Student: The target is a TNT domain-containing protein from Apibacter: MIPPNGGFIRKYSTVLKLPSKIDRYGGRIENGIFKDTGKYFGIDGASFESRALQNSVKDGFYNKYEILKDLPVVEGKAIPWFGQEGMGGQFLTDQGVSDLIKNGYIKRIN

The starting antibody Fv, numbered sequentially along each chain, is: VH: QVQLVQSGAEVKKPGSSVKVSCKASGGPFKLFEISWVRQAPGQGLEWMGGILPILGDANYAQKFQGRVTITADESTSTAYMELSSLRSEDTAVYYCARNGGGHNDFEFWGQGTLVTVSS VL: DIVMTQSPDSLAVSLGERATINCKSSQSLSDDKGRMKFLAWYQQKPGQPPKLLIYWASTRASGVPDRFSGSGSGTDFTLTISSLQAEDVAVYYCQQDGENRYTFGQGTKVEIK

Computed backbone of the complex, before any changes:
Amino acid sequence: MIPPNGGFIRKYSTVLKLPSKIDRYGGRIENGIFKDTGKYFGIDGASFESRALQNSVKDGFYNKYEILKDLPVVEGKAIPWFGQEGMGGQFLTDQGVSDLIKNGYIKRIN
Amino acid sequence: QVQLVQSGAEVKKPGSSVKVSCKASGGPFKLFEISWVRQAPGQGLEWMGGILPILGDANYAQKFQGRVTITADESTSTAYMELSSLRSEDTAVYYCARNGGGHNDFEFWGQGTLVTVSS
Amino acid sequence: DIVMTQSPDSLAVSLGERATINCKSSQSLSDDKGRMKFLAWYQQKPGQPPKLLIYWASTRASGVPDRFSGSGSGTDFTLTISSLQAEDVAVYYCQQDGENRYTFGQGTKVEIK
Repeated sequence: MIPPNGGFIRKYSTVLKLPSKIDRYGGRIENGIFKDTGKYFGIDGASFESRALQNSVKDGFYNKYEILKDLPVVEGKAIPWFGQEGMGGQFLTDQGVSDLIKNGYIKRIN
Repeated sequence: QVQLVQSGAEVKKPGSSVKVSCKASGGPFKLFEISWVRQAPGQGLEWMGGILPILGDANYAQKFQGRVTITADESTSTAYMELSSLRSEDTAVYYCARNGGGHNDFEFWGQGTLVTVSS
Repeated sequence: DIVMTQSPDSLAVSLGERATINCKSSQSLSDDKGRMKFLAWYQQKPGQPPKLLIYWASTRASGVPDRFSGSGSGTDFTLTISSLQAEDVAVYYCQQDGENRYTFGQGTKVEIK
């Protein structure tokens, strides 16, 4: 089941600025290279349960990112879903992680 | 500067459909919700629905559910509202509107499109 | 959907005097911590699109004169024009913006007495 409203209780458009940090569970190794096409991020250091993700994601890749230039996002709180509490801040971008890095919006810091 | 430019006035017969366009410029199209608000002559404002292009899901006011279809074309930065099974009470000015950054309220409005439904 | 009810339907006020418009919602428009109030006010003059005046119940939009102020919380909200000017003759609408669904009040016409 996919959560309604893009996974947001309430969402609005904004811009993330320096020195913001965001994080994300996601990505995979493809031919020895880490790749992540995901577009959803959390607030750096937020509890896993606040992100409303499937438990299987908890054991996967986790990375932190620093904003390098103004990054337009959709922002809001995560709808409770997958048996998780939710209510944590989340951001939706118009590019995946790999593209955001290539285009100079973010860098991985861990 | 954000601008919303709508298609021109239309005259329609009862039972037909109308599709109004709203071309957006001056901001990231995919990340801003475009809403449709109508106003019958001498009447108040009615939100009909909206779409956030990056998600593709439209959200509709209960009154219009089943009669309205809202879509977005990212390649042309244009949102569309189609209203079917037109009746005379659908005669109104139809506006598209977009929120300002950092809040959800409609800071930017198109010029309006008059749709007249008459036999 | 949340129903928005304005009062009065019309209001006549002398130039320079205070105009007060009330708006009630069928559900609370405050967030769970009471910090955000999901209520906006618009001004509309004949032949024009609406103009955003106030968002988050009390924040003036860019370029809106100081004489316009908003207040309230929960289900009860007020727009105040502290000293009515001739250019303020218009219809005013409140609007809730919660859960990315929107409804407007029926409007309040403000005229010079």

Tutor: All structures and binding outcomes here are computed predictions, and none has been measured.

Student: What happens with heavy-chain N99->D / light-chain G98->R / light-chain N100->D? N99 grazes target S13, G98 grazes target R10, and N100 hydrogen-bonds to target N5 and the K11 backbone.

Tutor: This mutant is predicted to bind far worse, so the start remains the incumbent. No reliable pose emerges. Three new charges arrive together, and none can be blamed individually.

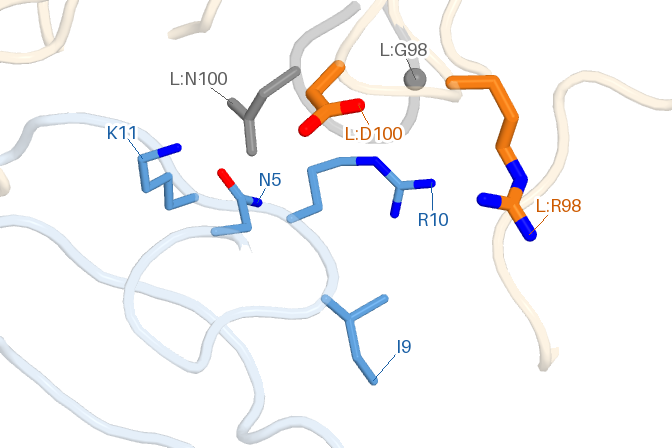
Light-chain G98->R / N100->D overlaid on the earlier pose near target N5, I9, R10 and K11, with old side chains gray, new ones orange and target residues blue. These views use one predicted model apiece and draw its polar contacts as dashes; a bond that most other predictions lack is treated as absent in the text.

Student: And heavy-chain N104->I? This CDR-H3 asparagine hydrogen-bonds to the target K11 backbone.

Tutor: That is predicted to weaken binding, and the start stays. Isoleucine makes no lasting contact, and its side chain cannot hydrogen-bond. Heavy-chain H103 gains a bond to target Y12, apparently too little to compensate.

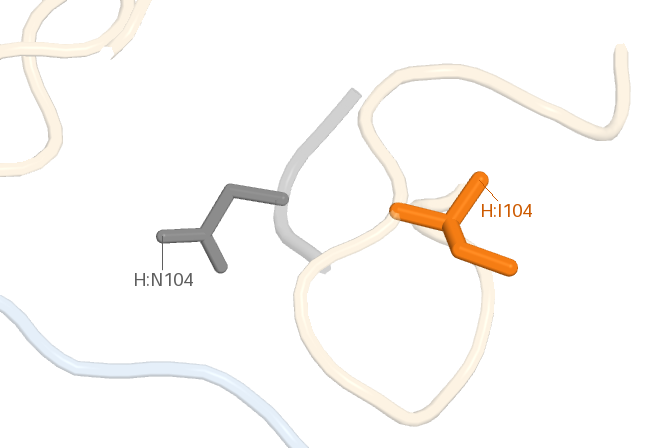
Heavy-chain N104->I, with the old binder overlaid on the new pose.

Student: Heavy-chain G101, also in CDR-H3, only brushes target S13. What about G101->T?

Tutor: It is predicted to improve binding and becomes the incumbent. Threonine rests against target T14, probably covering strand surface that glycine cannot reach. Other contacts shift too: heavy-chain I54 reaches target L92, while light-chain N100 loses its bond to target N5.

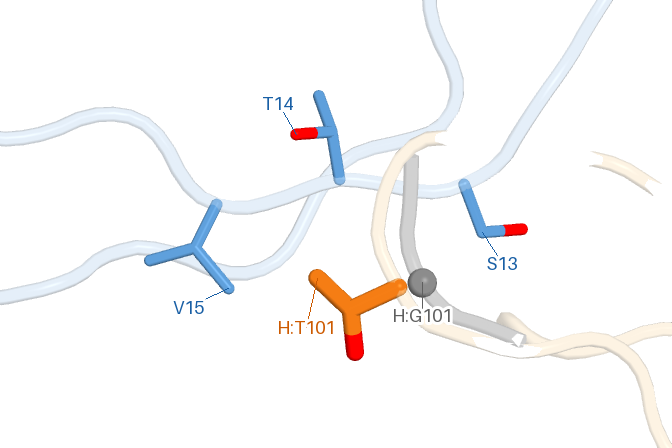
Heavy-chain G101->T beside target S13, T14 and V15.

Student: How about light-chain G98->L, where the CDR-L3 glycine grazes target R10?

Tutor: Predicted binding is about the same, so the incumbent keeps glycine. Leucine also just skims target R10, suggesting that its added bulk buries little surface.

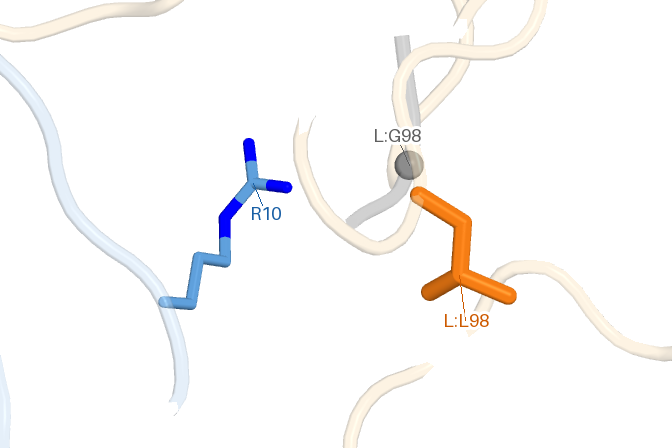
Light-chain G98->L near target R10.

Student: Heavy-chain F32 in CDR-H1 lies against target S13. What does F32->H do?

Tutor: It leaves predicted binding essentially unchanged and is not kept. Histidine covers the same serine, so either ring seems adequate. Elsewhere, some contacts come and others go.

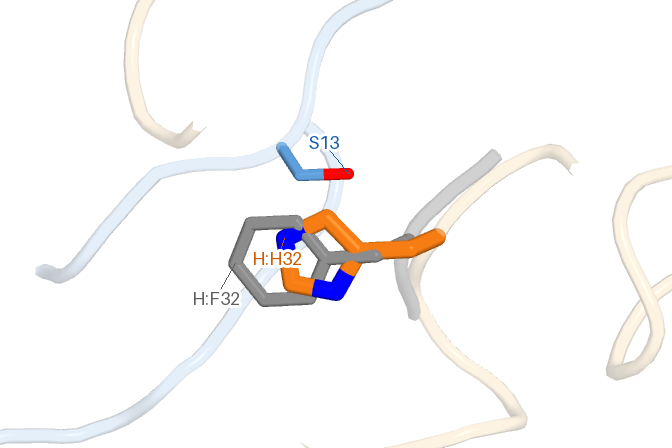
Heavy-chain F32->H beside target S13.

Student: What of light-chain F38->E? That CDR-L1 ring leans on target R10.

Tutor: The mutant is predicted to bind about as well as the incumbent, which stays. Glutamate could pair with arginine in principle, but here it hardly reaches target R10. Giving up the ring seems to cost little.

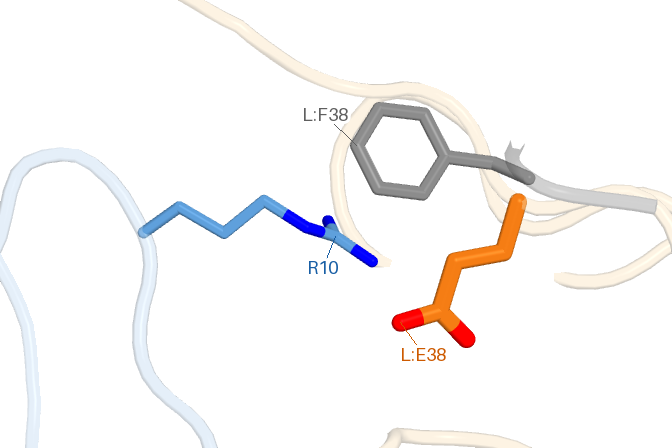
Light-chain F38->E near target R10.

Student: And heavy-chain I54->F, in CDR-H2, where isoleucine touches target L92 and D94?

Tutor: No real change in binding is predicted, so I54 stays. Phenylalanine keeps those neighbors and adds target K39, and heavy-chain K30 forms a salt bridge with target D94. However, heavy-chain L55 loses target G6 and K11, so gains and losses may cancel.

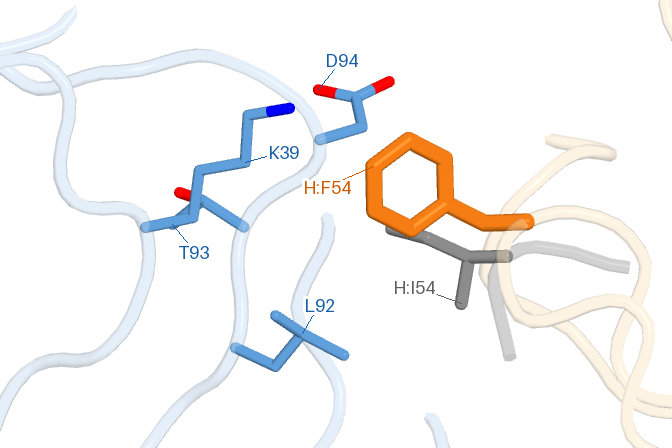
Heavy-chain I54->F among target K39, L92, T93 and D94.

Student: Light-chain N100 now only skims target R10 and K11. What about N100->W?

Tutor: Predicted binding holds level, and the incumbent stands. Tryptophan settles against target N5 and K11, but covering these polar residues with a ring seems to earn little.

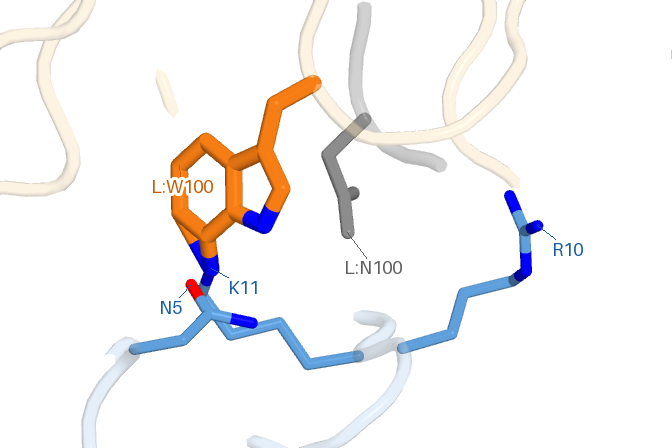
Light-chain N100->W near target N5, R10 and K11.

Student: And light-chain N100->Y, replacing that same loosely engaged asparagine?

Tutor: Again, predicted binding scarcely moves, and asparagine stays. Tyrosine finds no consistent partner. Since both rings fare like asparagine, this position probably contributes little in the incumbent.

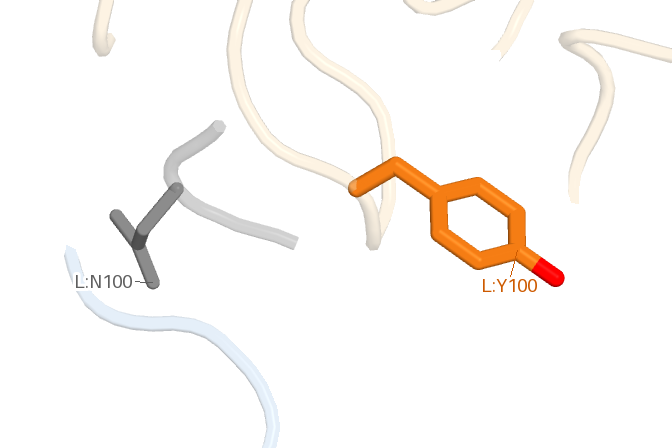
Light-chain N100->Y, with the old binder overlaid on the new pose.

Student: Heavy-chain L55 in CDR-H2 contacts target G6, K11 and L92. How does L55->I fare?

Tutor: It is predicted to bind much as before and is not carried forward. Isoleucine trades target L92 for N5 while keeping G6 and K11. Either branched hydrophobic shape appears to fit.

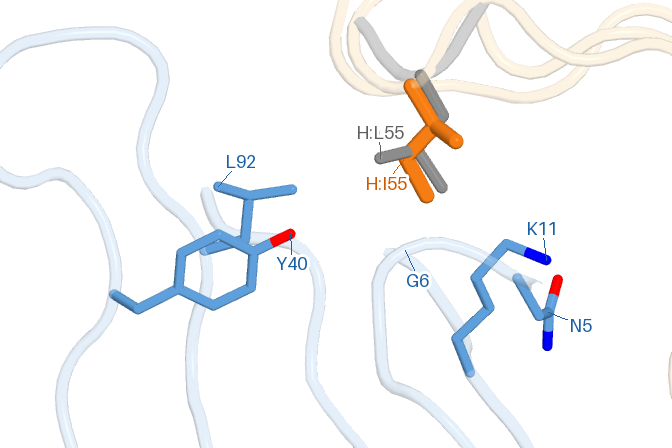
Heavy-chain L55->I among target N5, G6, K11, Y40 and L92.

Student: What about heavy-chain G102->R? This glycine makes a backbone-to-backbone hydrogen bond with target S13.

Tutor: The replacement is predicted to impair binding, so glycine stays. The bond survives and arginine adds contact with target T14, so the contacts don't explain the loss. Perhaps the loop needs glycine's flexibility, or positive charge is unwelcome near this basic stretch of the target.

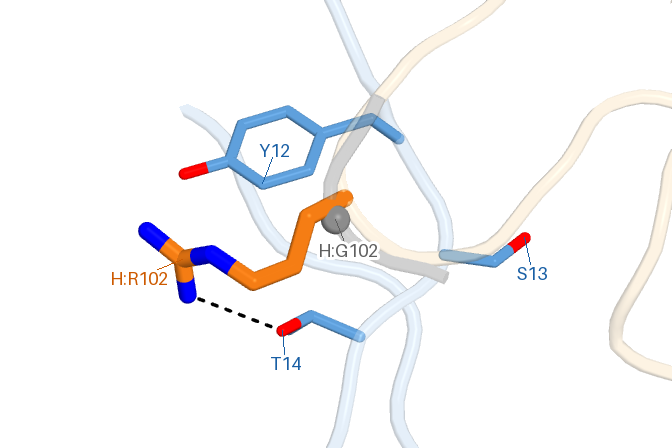
Heavy-chain G102->R beside target Y12, S13 and T14.

Student: Suppose the light-chain ring resting on target R10 is replaced by F38->K?

Tutor: That is predicted to be about neutral, and F38 remains. Lysine still lies along target R10 despite their like charges. With glutamate also tolerated, charge here seems to matter little.

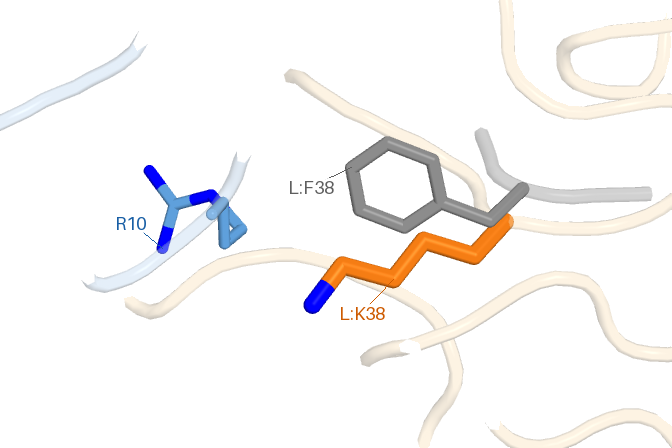
Light-chain F38->K beside target R10.

Student: Heavy-chain P28 in CDR-H1 sits against target P72. What does P28->Y do?

Tutor: This mutant is predicted to bind better and takes over as the incumbent, retaining T101. Tyrosine keeps target P72 and extends to V15. Its broad ring likely buries more of this nonpolar patch than proline can.

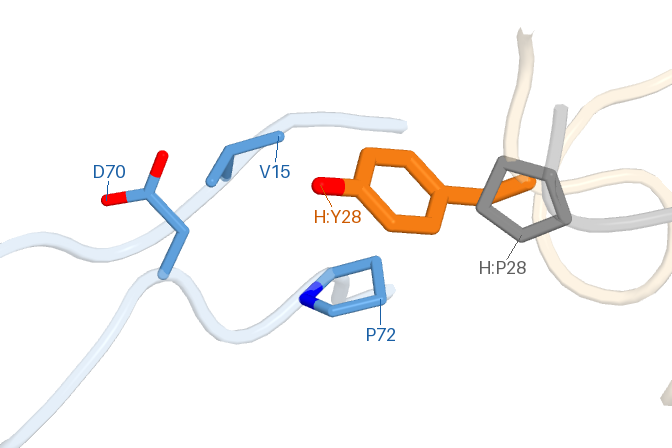
Heavy-chain P28->Y near target V15, D70 and P72.

Student: And heavy-chain L31->K? The CDR-H1 leucine touches target P72, V73 and D94, and its backbone hydrogen-bonds to target S13.

Tutor: It is predicted to weaken binding sharply, and the incumbent stands. The mutant has no dependable pose. Although target D94 offers an opposite charge, the site is largely nonpolar, and burying lysine there is probably costly.

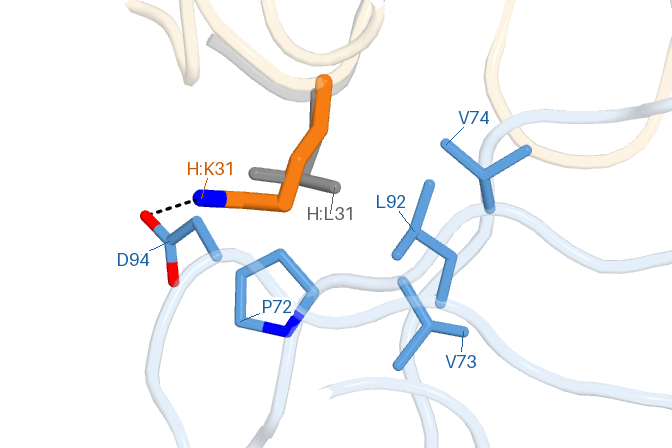
Heavy-chain L31->K with target P72, V73, V74, L92 and D94.

Student: What about heavy-chain L31->H, with the same target neighbors?

Tutor: Histidine is predicted to impair binding, though less than lysine, so leucine stays. It preserves leucine's contacts and adds a hydrogen bond to the target P72 backbone. That bond may not repay the cost of burying a polar ring. Both replacements suggest a site that prefers a hydrophobic side chain.

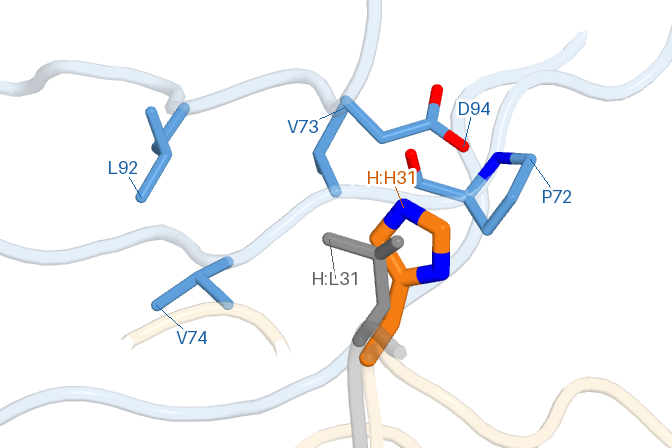
Heavy-chain L31->H with target P72, V73, V74, L92 and D94.

Student: How does light-chain K33->G / F38->L / N100->E fare? K33 has no regular target contact, F38 leans on target R10, and N100 grazes target N5 and K11.

Tutor: The combination is predicted to strengthen binding and becomes the incumbent. G33 stays clear of the target, and L38 keeps the contact with target R10. E100 lies against that arginine, hydrogen-bonds to target N5 and the K11 backbone, and forms a salt bridge with K11. An acid plausibly suits this basic loop, and removing a lysine may ease repulsion, but no mutant isolates any of these replacements.

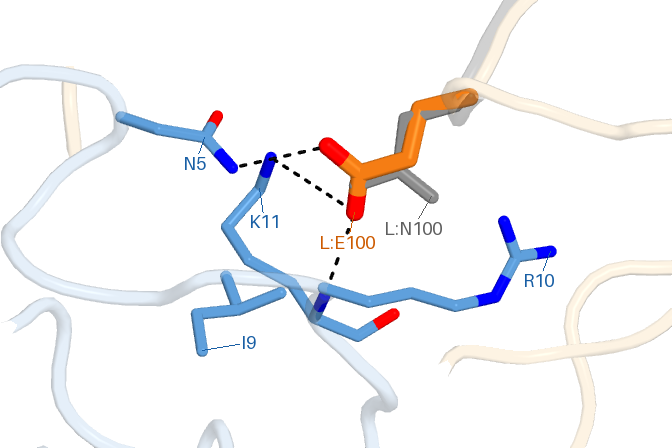
Light-chain N100->E among target N5, I9, R10 and K11.

Student: Which design is best overall?

Tutor: That one, combining heavy-chain P28->Y / G101->T with light-chain K33->G / F38->L / N100->E. It is predicted to bind far better than the start, with a confidently modelled interface: VH: QVQLVQSGAEVKKPGSSVKVSCKASGGYFKLFEISWVRQAPGQGLEWMGGILPILGDANYAQKFQGRVTITADESTSTAYMELSSLRSEDTAVYYCARNGTGHNDFEFWGQGTLVTVSS VL: DIVMTQSPDSLAVSLGERATINCKSSQSLSDDGGRMKLLAWYQQKPGQPPKLLIYWASTRASGVPDRFSGSGSGTDFTLTISSLQAEDVAVYYCQQDGEERYTFGQGTKVEIK

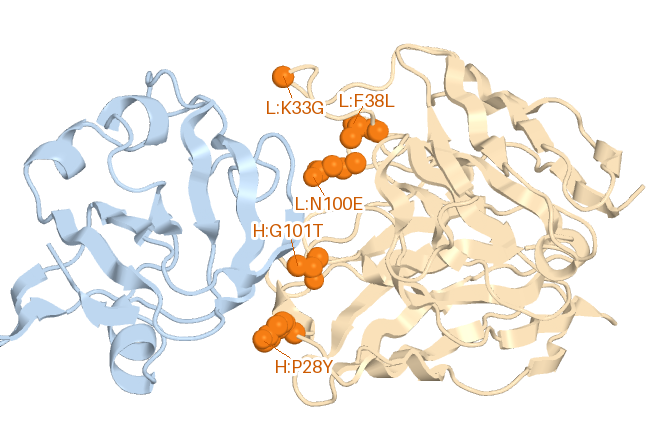
The whole final complex, target pale blue and binder pale orange, with side chains that differ from the start as orange spheres.

Student: So what does this target want from a binder?

Tutor: The predictions favor nonpolar cover for the target surface around V15, P72 and V73, with an aromatic ring at heavy-chain 28 and leucine at 31. Heavy-chain L52, I54 and L55 extend that cover across target G6, K11, V74 and L92. Along target K11 to T14, they favor threonine at heavy-chain 101, with glycine at 102 and asparagine at 104 hydrogen-bonding to the target backbone.

At target R10 and K11, the best design places acids: light-chain D97, present from the start, pairs with R10, and E100 with K11. The case for E100 rests on a combined mutant, and aspartate there belongs to a combination predicted to bind far worse, so negative charge is no guarantee.

The predictions argue against lysine or histidine at heavy-chain 31, arginine at 102 and isoleucine at 104. Heavy-chain 32, 54 and 55 and light-chain 38, 98 and 100 tolerate the single replacements tried, but extra bulk or contact there brings no predicted gain.